Designing a minibinder for a plant SKP1-like protein

How can a small helical protein cover a surface where oily side chains lie among charged ones? Burying nonpolar groups is favorable when the shapes match, but a polar group that loses its water needs a new partner. That is the problem posed by this largely helical site on an SKP1-like protein from flowering plants (Mesangiospermae).

Target sequence: MAAAAAAGKDKMLMLVSCDKENFEVEESVARESRTILHMIEDGCTDNGIPIPNVNGKILAKVIEYCKKHVEARRGADGDGDAAEPTAATNKASEDELKTFDADFVKVDQGTLFDLILAANYLDIKGLLDLTCQTVADMIKGKTPEEIRKTFNIKNDFTPEEEEEVRRENQWAFE

Starting minibinder, 71 residues: SKEYRKNRRILRRIQRQVRRLKRRHGGSPAERLYLLTVLLIPMRRFLENGNFEAYREILPVFAEIAYQLNQ

Predicted structure:
């Protein structure tokens, strides 16, 4: 805490989820979101920063992601002489971050979709890429039927309606 | 690139369709509308990142959901 004040990155912000949970975060962590960065630049921080459409469960996970990535970046850029920049330490940190990201998206589908929406709204490029790549991995090499089962999408069509969908949407199957 | 420009035109058509569906079903928390809204995000990201394989794989499912909402 005292070291954070000396580094000049100790300003704390309050984020408020759509279900009214409060999260106190360092400004450097909040700045990982371009959406929040713009609110900071507009001076809209004094009474907490409301985050619409992101509940507390999801906002907590978003903050966890941003904290881990900020920490990794601080290690690379150095915080004075605390982090010696050697090739071995940089590689170990990169591997730890890759392991973190892989584990981060081992979540149920509903949580994954909520993270996609949150990453998109908050404009967090790394999180958006991570969650979208997870979708790509889930669908790779699957038929439309298999993808529907993966996402638990109900098929309410009669066989006649299914054929009409294929015919009317031929461009989608090319 | 040529492939990017072709798929950008397709994406713009898709975005128009989603906007029309949102207006028609606006305010409804329908599961199908939620899925369209969510899936549009990775579809756009796939195109931006050049992942045309993932784009083509998910597009039929998107089209099926959109068709159901037009019924």
């Amino acid at each position: 805490m005292a070291a954070a004040a000396a580094a000049g990155k100790d300003k704390m912000l309050m984020l408020v989820s759509c279900d009214k949970e409060n999260f106190e975060v360092e400004e450097s962590v909040a700045r990982e979101s371009r959406t929040i960065l713009h609110m900071i630049e507009d001076g809209c921080t004094d009474n907490g920063i409301p985050i619409p459409n992101v509940n507390g469960k999801i906002l907590a996970k978003v903050i966890e992601y941003c904290k881990k990535h900020v920490e990794a970046r601080r290690g690379a850029d150095g915080d004075g002489d605390a982090a010696e920049p050697t090739a071995a330490t940089n590689k170990a940190s990169e591997d730890e971050l890759k392991t973190f990201d892989a584990d981060f998206v081992k979540v149920d589908q509903g949580t994954l979709f909520d993270l996609i929406l949150a990453a998109n709204y908050l404009d967090i490029k790394g999180l958006l890429d991570l969650t979208c790549q997870t979708v790509a991995d889930m669908i790779k090499g699957k038929t439309p039927e298999e993808i529907r089962k993966t996402f638990n999408i109900k098929n309410d069509f009669t066989p006649e309606e299914e054929e009409e969908v294929r015919r009317e949407n031929q461009w989608a199957f090319e | 690139s040529k492939e990017y420009r072709k798929n950008r035109r397709i994406l713009r058509r898709i975005q128009r369709q989603v906007r029309r569906l949102k207006r028609r079903h606006g305010g409804s928390p329908a599961e199908r509308l939620y899925l369209l809204t969510v899936l549009l995000i990775p579809m756009r990201r796939f195109l931006e990142n050049g992942n045309f394989e993932a784009y083509r794989e998910i597009l039929p499912v998107f089209a099926e959901i959109a068709y159901q909402l037009n019924q």

All structures, and all verdicts on whether binding rises, falls or holds steady, are computed rather than measured. Each variant is made from the parent sequence, meaning the best design so far, and compared with it.

Q: What does Q68T, in the binder's third helix, do?

A: It is predicted to impair binding. Binder Gln68 rests against target Phe157, whereas threonine finds no lasting partner and the binder sits differently. The shorter, branched side chain may be unable to reach the ring. The parent sequence stays.

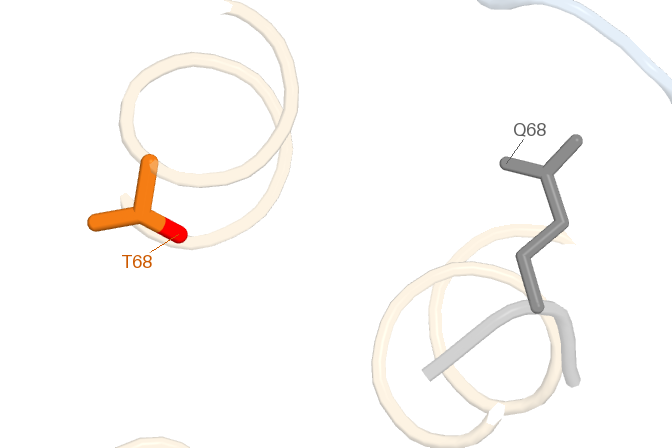
Close-up of Q68T, with the old side chain gray and the new one orange; target residues are blue in close-ups, though none is near enough to appear here. Dashes in these pictures mark polar contacts in a single prediction; a bond that most other predictions lack is treated as absent in the text.

Q: How does the binder fare with Y34I in its second helix and E57I in its third?

A: The pair is predicted to impair binding greatly and is dropped. Binder Tyr34 lies against target Phe113 and Leu117 and hydrogen-bonds to Asp114, while binder Glu57 touches target Ile139 and Lys140 and hydrogen-bonds to the Gly141 backbone. In the variant's altered pose, Ile34 meets target Phe157 and Val165, and Ile57 has no stable contact. An isoleucine side chain can make neither hydrogen bond, so either mutation could be responsible.

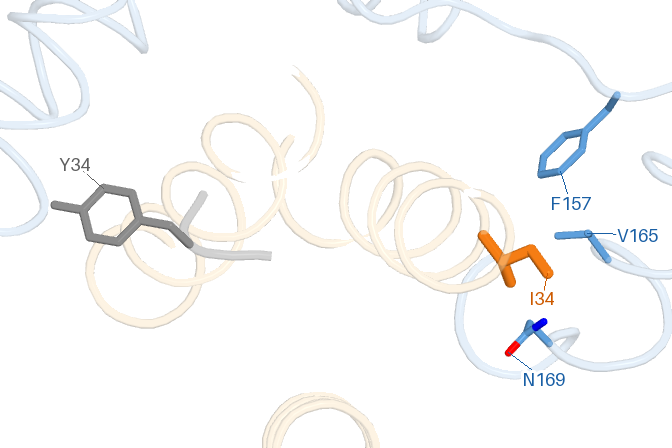
Y34I, shown with target Phe157, Val165 and Asn169.

Q: What if the third helix receives L59F and Q68W?

A: Predicted binding is severely impaired. Binder Leu59 touches target Ala172, but Phe59 lies in a different patch, formed by target Ile116, Leu128, Thr131, Cys132 and Val135. Binder Trp68 loses glutamine's contact with target Phe157. The new neighbors of Phe59 reflect a repositioned binder, so they cannot be read as additions to the old interface. Neither mutation is kept.

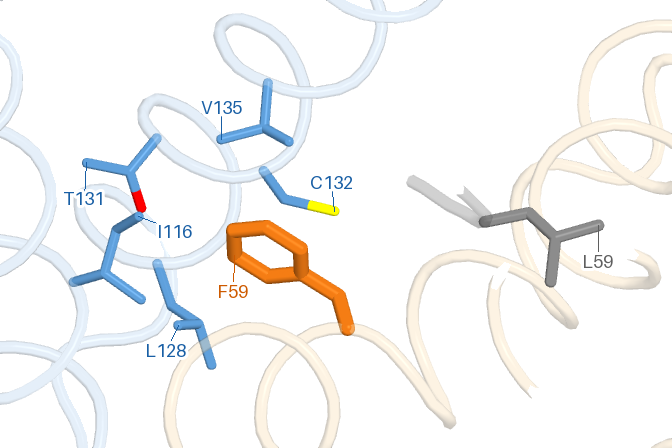
L59F among target Ile116, Leu128, Thr131, Cys132 and Val135.

Q: What comes of A63M, also in the third helix?

A: This mutation is predicted to improve binding. Binder Ala63 touches only target Asn169, and methionine keeps that contact while reaching target Phe173. Its long, flexible, nonpolar side chain plausibly fills space that alanine leaves open beside the ring. Elsewhere, binder Ile10, Gln17 and Val38 gain contacts with target Ala172, Trp171 and Ile116, respectively. A63M joins the parent sequence.

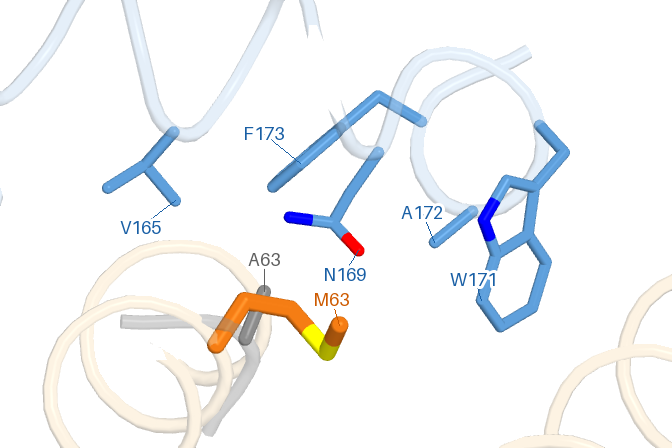
A63M with target Val165, Asn169, Trp171, Ala172 and Phe173.

Q: How do the third-helix mutations E57D and Q68E compare with this parent?

A: Together they are predicted to impair binding, so the parent stands. The binder shifts, its residue 57 leaving target Ile139, Lys140 and Gly141, and its residue 68 leaving target Phe157. Aspartate keeps glutamate's charge but shortens its reach, while glutamate keeps glutamine's shape but adds a charge. Either difference may matter, however conservative it looks.

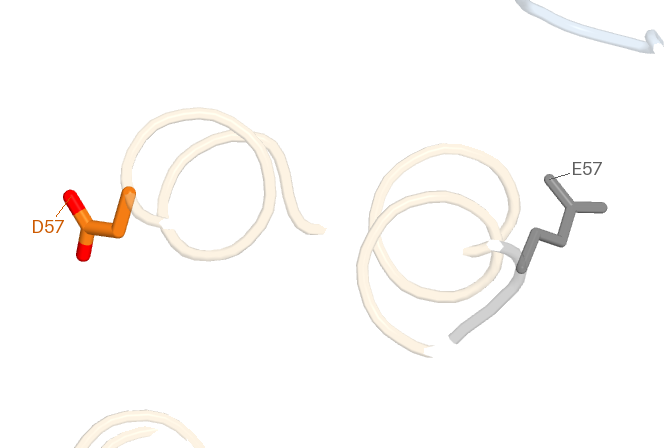
E57D, with no target residue near enough to be drawn.

Q: What happens with I10K and R13E in the first helix?

A: The variant is predicted to impair binding sharply and is set aside. Binder Ile10 lies against target Trp171 and Ala172; lysine instead touches target Glu174 and hydrogen-bonds to its backbone. Binder residue 13 still meets target Trp171 despite its reversed charge. Meanwhile, binder Lys6 loses its own bond to the target's Glu174 backbone, and binder Leu35 and Phe46 lose target Phe113 and Cys132, respectively. The new hydrogen bond thus seems only to replace an old one while nonpolar contact is lost, though the two mutations' effects cannot be separated.

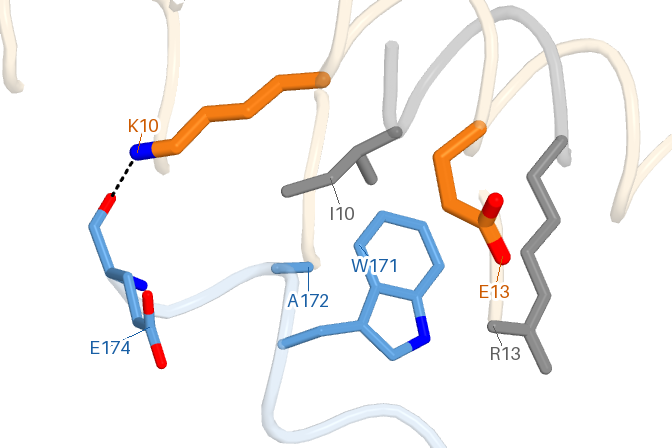
I10K and R13E beside target Trp171, Ala172 and Glu174.

Q: What is the effect of V38L with P42F in the second helix?

A: They are predicted to impair binding greatly. Binder Val38 nestles against target Phe113, Ile116 and Leu117, and binder Pro42 against target Cys132 and Val135. In the variant the binder is rearranged, with both new residues at target Asn169 and Phe42 also at target Ala172. The original nonpolar patch may lack room for the larger side chains. The parent is retained.

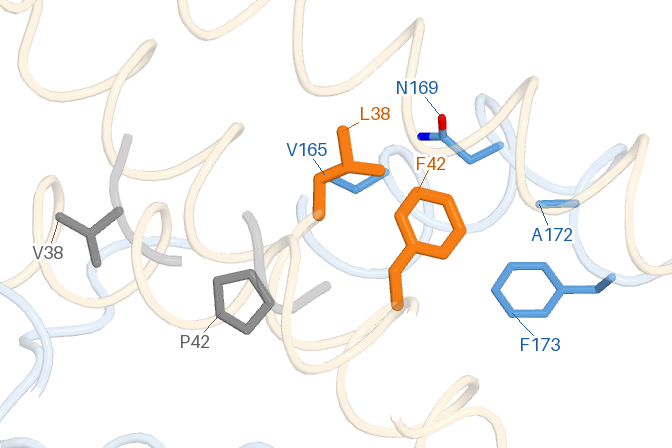
P42F and V38L with target Val165, Asn169, Ala172 and Phe173.

Q: And if V38L is paired with E53H, in the third helix?

A: Here too, predicted binding is heavily impaired, and the parent stays. Binder Leu38 again ends up at target Asn169 in a changed pose, while binder residue 53 has no consistent contact before or after. Suspicion falls on V38L as the shared mutation, but it is not tested alone.

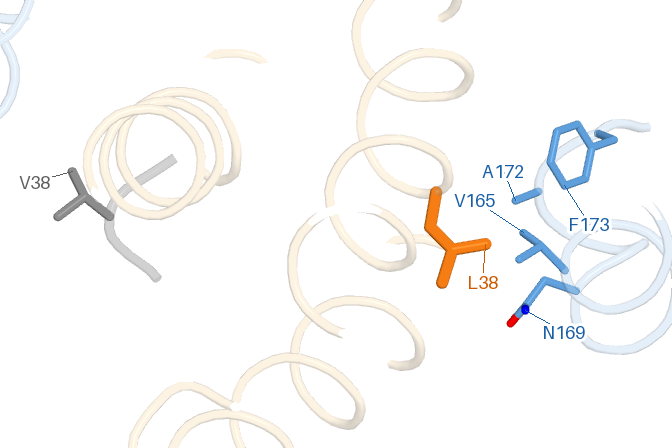
V38L near target Val165, Asn169, Ala172 and Phe173.

Q: What does N49K in the second helix bring?

A: It is predicted to leave binding about the same, and it is not adopted. The hydrogen bond from binder Asn49 to target Asp129 becomes a salt bridge, but the lysine also lies near the positive charge of target Lys125. Attraction and repulsion may roughly cancel. Other changes are mixed too: binder Pro60 gains target Pro144, while binder Glu64 and Tyr67 lose packing against target Phe157 and Glu164, respectively.

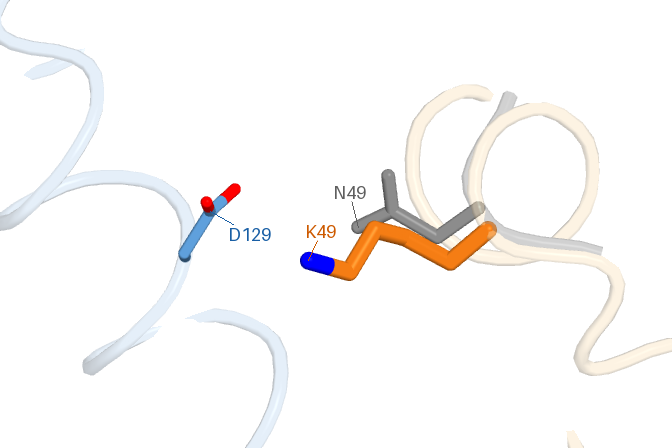
N49K beside target Asp129.

Q: How about L33F in the second helix with N70Q in the third?

A: The combination is predicted to improve binding. Neither position makes lasting contact with the target before or after, and binder Leu35 loses its contact with target Ile153, so the contacts do not explain the gain. Neither mutation can be credited separately. Both are carried forward with A63M.

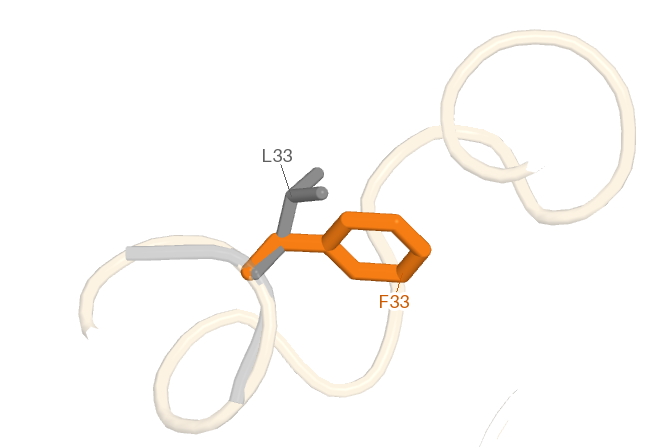
L33F, with no target residue close enough to show.

Q: What follows from F46S in the second helix?

A: This is predicted to impair binding severely. Binder Phe46 covers target Cys132, Val135 and Ala136, and with serine the binder cannot be placed reliably on the target. A small polar side chain is probably a poor substitute for a broad ring on this nonpolar surface. The parent keeps phenylalanine.

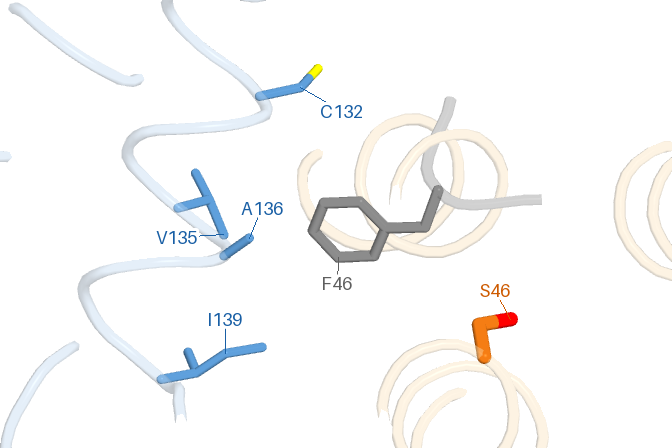
F46S overlaid on the parent's pose, with target Cys132, Val135, Ala136 and Ile139.

Q: What do I10F in the first helix and P60W in the third do together?

A: Predicted binding is greatly impaired, and both are discarded. In the parent, binder Ile10 touches target Trp171 and Ala172, and binder Pro60 touches target Phe173. The variant yields no trustworthy arrangement, so its contacts are unknown. Aromatic rings often pair well, but one or both of these may be too bulky here.

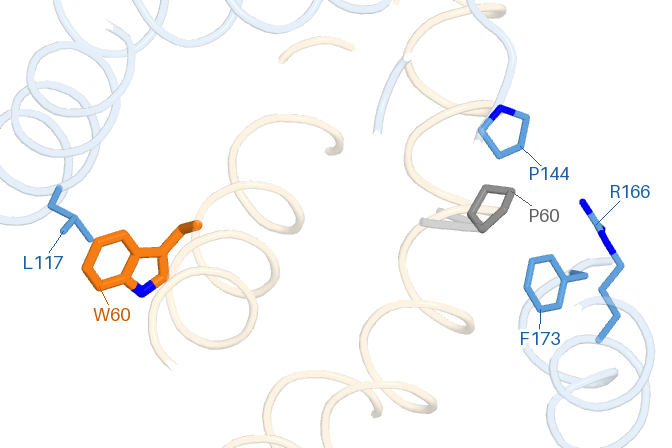
P60W overlaid on the parent's pose, with target Leu117, Pro144, Arg166 and Phe173.

Q: How does the second-helix mutation I41T turn out?

A: It is predicted to impair binding by a wide margin. Binder Ile41 contacts target Ile116, Leu117 and Asn120, and threonine loses Leu117. Farther away, binder Glu53 loses a salt bridge to target Lys140 and binder Gln68 a hydrogen bond to target Asn155, although binder Leu35 regains target Ile153. A smaller side chain bearing a hydroxyl probably suits this oily patch less well. Isoleucine stays.

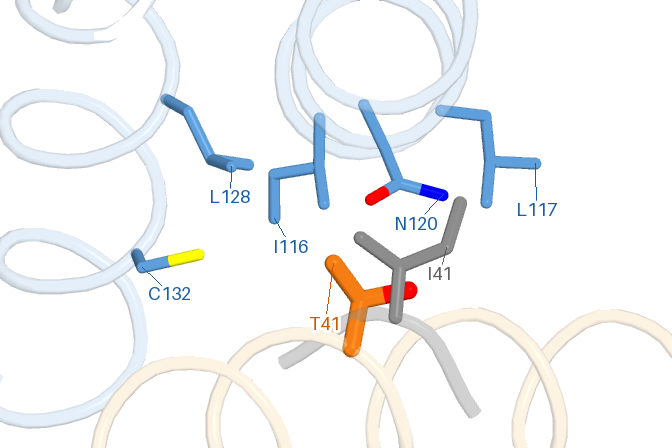
I41T with target Ile116, Leu117, Asn120, Leu128 and Cys132.

Q: What does E57W do on its own in the third helix?

A: Tryptophan is predicted to impair binding strongly and is not kept. Binder Glu57 lies along target Lys140 and hydrogen-bonds to the Gly141 backbone, whereas Trp57 has no settled partner and the pose changes. Along with the isoleucine and aspartate variants, this suggests that the position needs both glutamate's length and its polar tip.

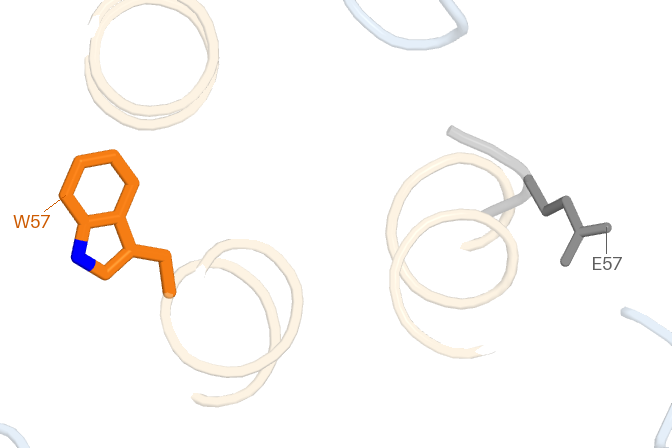
E57W, with no target residue within drawing distance.

Q: What about F46V in the second helix?

A: Valine is predicted to impair binding greatly, leaving the parent unchanged. Where binder Phe46 rests on target Cys132, Val135 and Ala136, the variant has no dependable placement at all. Since valine is nonpolar yet fares as serine does, the position probably needs the ring's size or shape as well as its hydrophobicity.

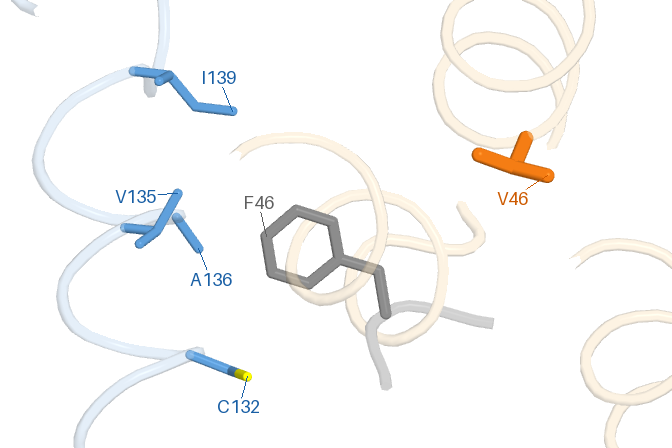
F46V overlaid on the parent's pose, with target Cys132, Val135, Ala136 and Ile139.

Q: What results from V38I in the second helix and M63P in the third?

A: They are predicted to impair binding severely and are dropped. Binder residue 38 moves from target Phe113, Ile116 and Leu117 to Asn169 and Trp171. Binder residue 63 goes the other way, from target Asn169, Ala172 and Phe173 to Ile116 and Asn120. Proline lacks a backbone amide hydrogen and may distort the helix, while isoleucine may crowd valine's niche; either could drive the reorientation.

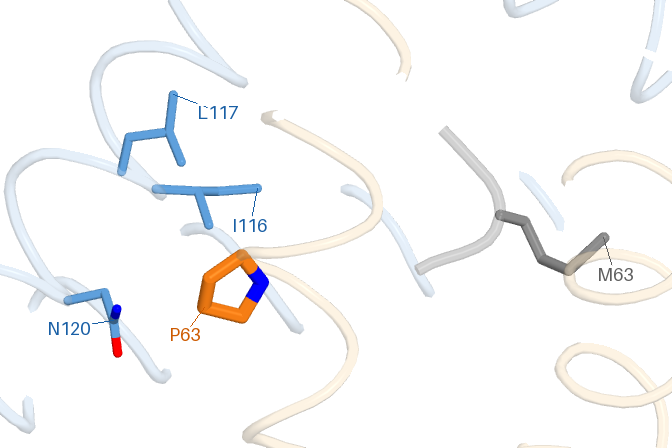
M63P with target Ile116, Leu117 and Asn120.

The best design overall carries L33F, A63M and N70Q, and it is predicted to bind far better than the starting minibinder.

Final sequence: SKEYRKNRRILRRIQRQVRRLKRRHGGSPAERFYLLTVLLIPMRRFLENGNFEAYREILPVFMEIAYQLQQ

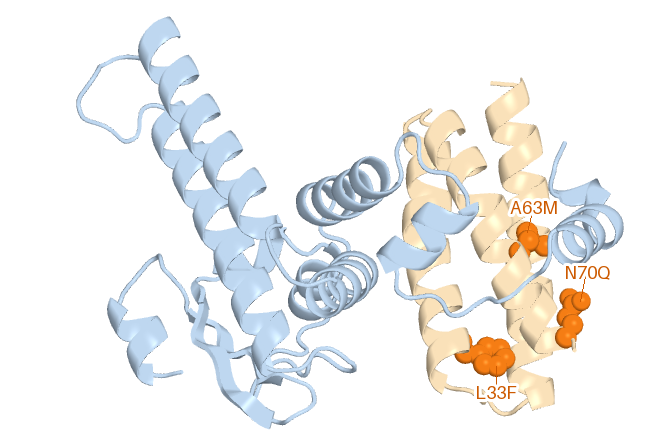
The whole final complex, with the target pale blue, the binder pale orange and the side chains that differ from the start as orange spheres.

The predictions favor a closely fitted nonpolar face on the binder's second helix. Its Tyr34, compact Val38 and hydrophobic Ile41 cover the target patch of Phe113, Ile116 and Leu117, while its Pro42 and large aromatic Phe46 cover the area around target Cys132 and Val135. At the target's far end, they favor a long, flexible methionine at binder position 63 reaching target Phe173 and, less certainly, an aliphatic residue at binder position 10 beside target Trp171.

Around these patches, the favored polar side chains are long enough to reach their partners: binder Glu57 to the target's Gly141 backbone, and binder Gln68 to target Asn155 and Phe157. Binder Arg45 and Glu64 form modelled salt bridges with target Asp129 and Arg148, respectively, though no variant tests them. Binder Phe33 and Gln70 are favored as a pair, for reasons the contacts leave open. The clearest things to avoid in the binder are shrinking Phe46, putting threonine at 41 or 68, and replacing Glu57 with a bulky ring. Paired mutations also caution against extra bulk at 38, 42, 59 or 60 and against proline at 63.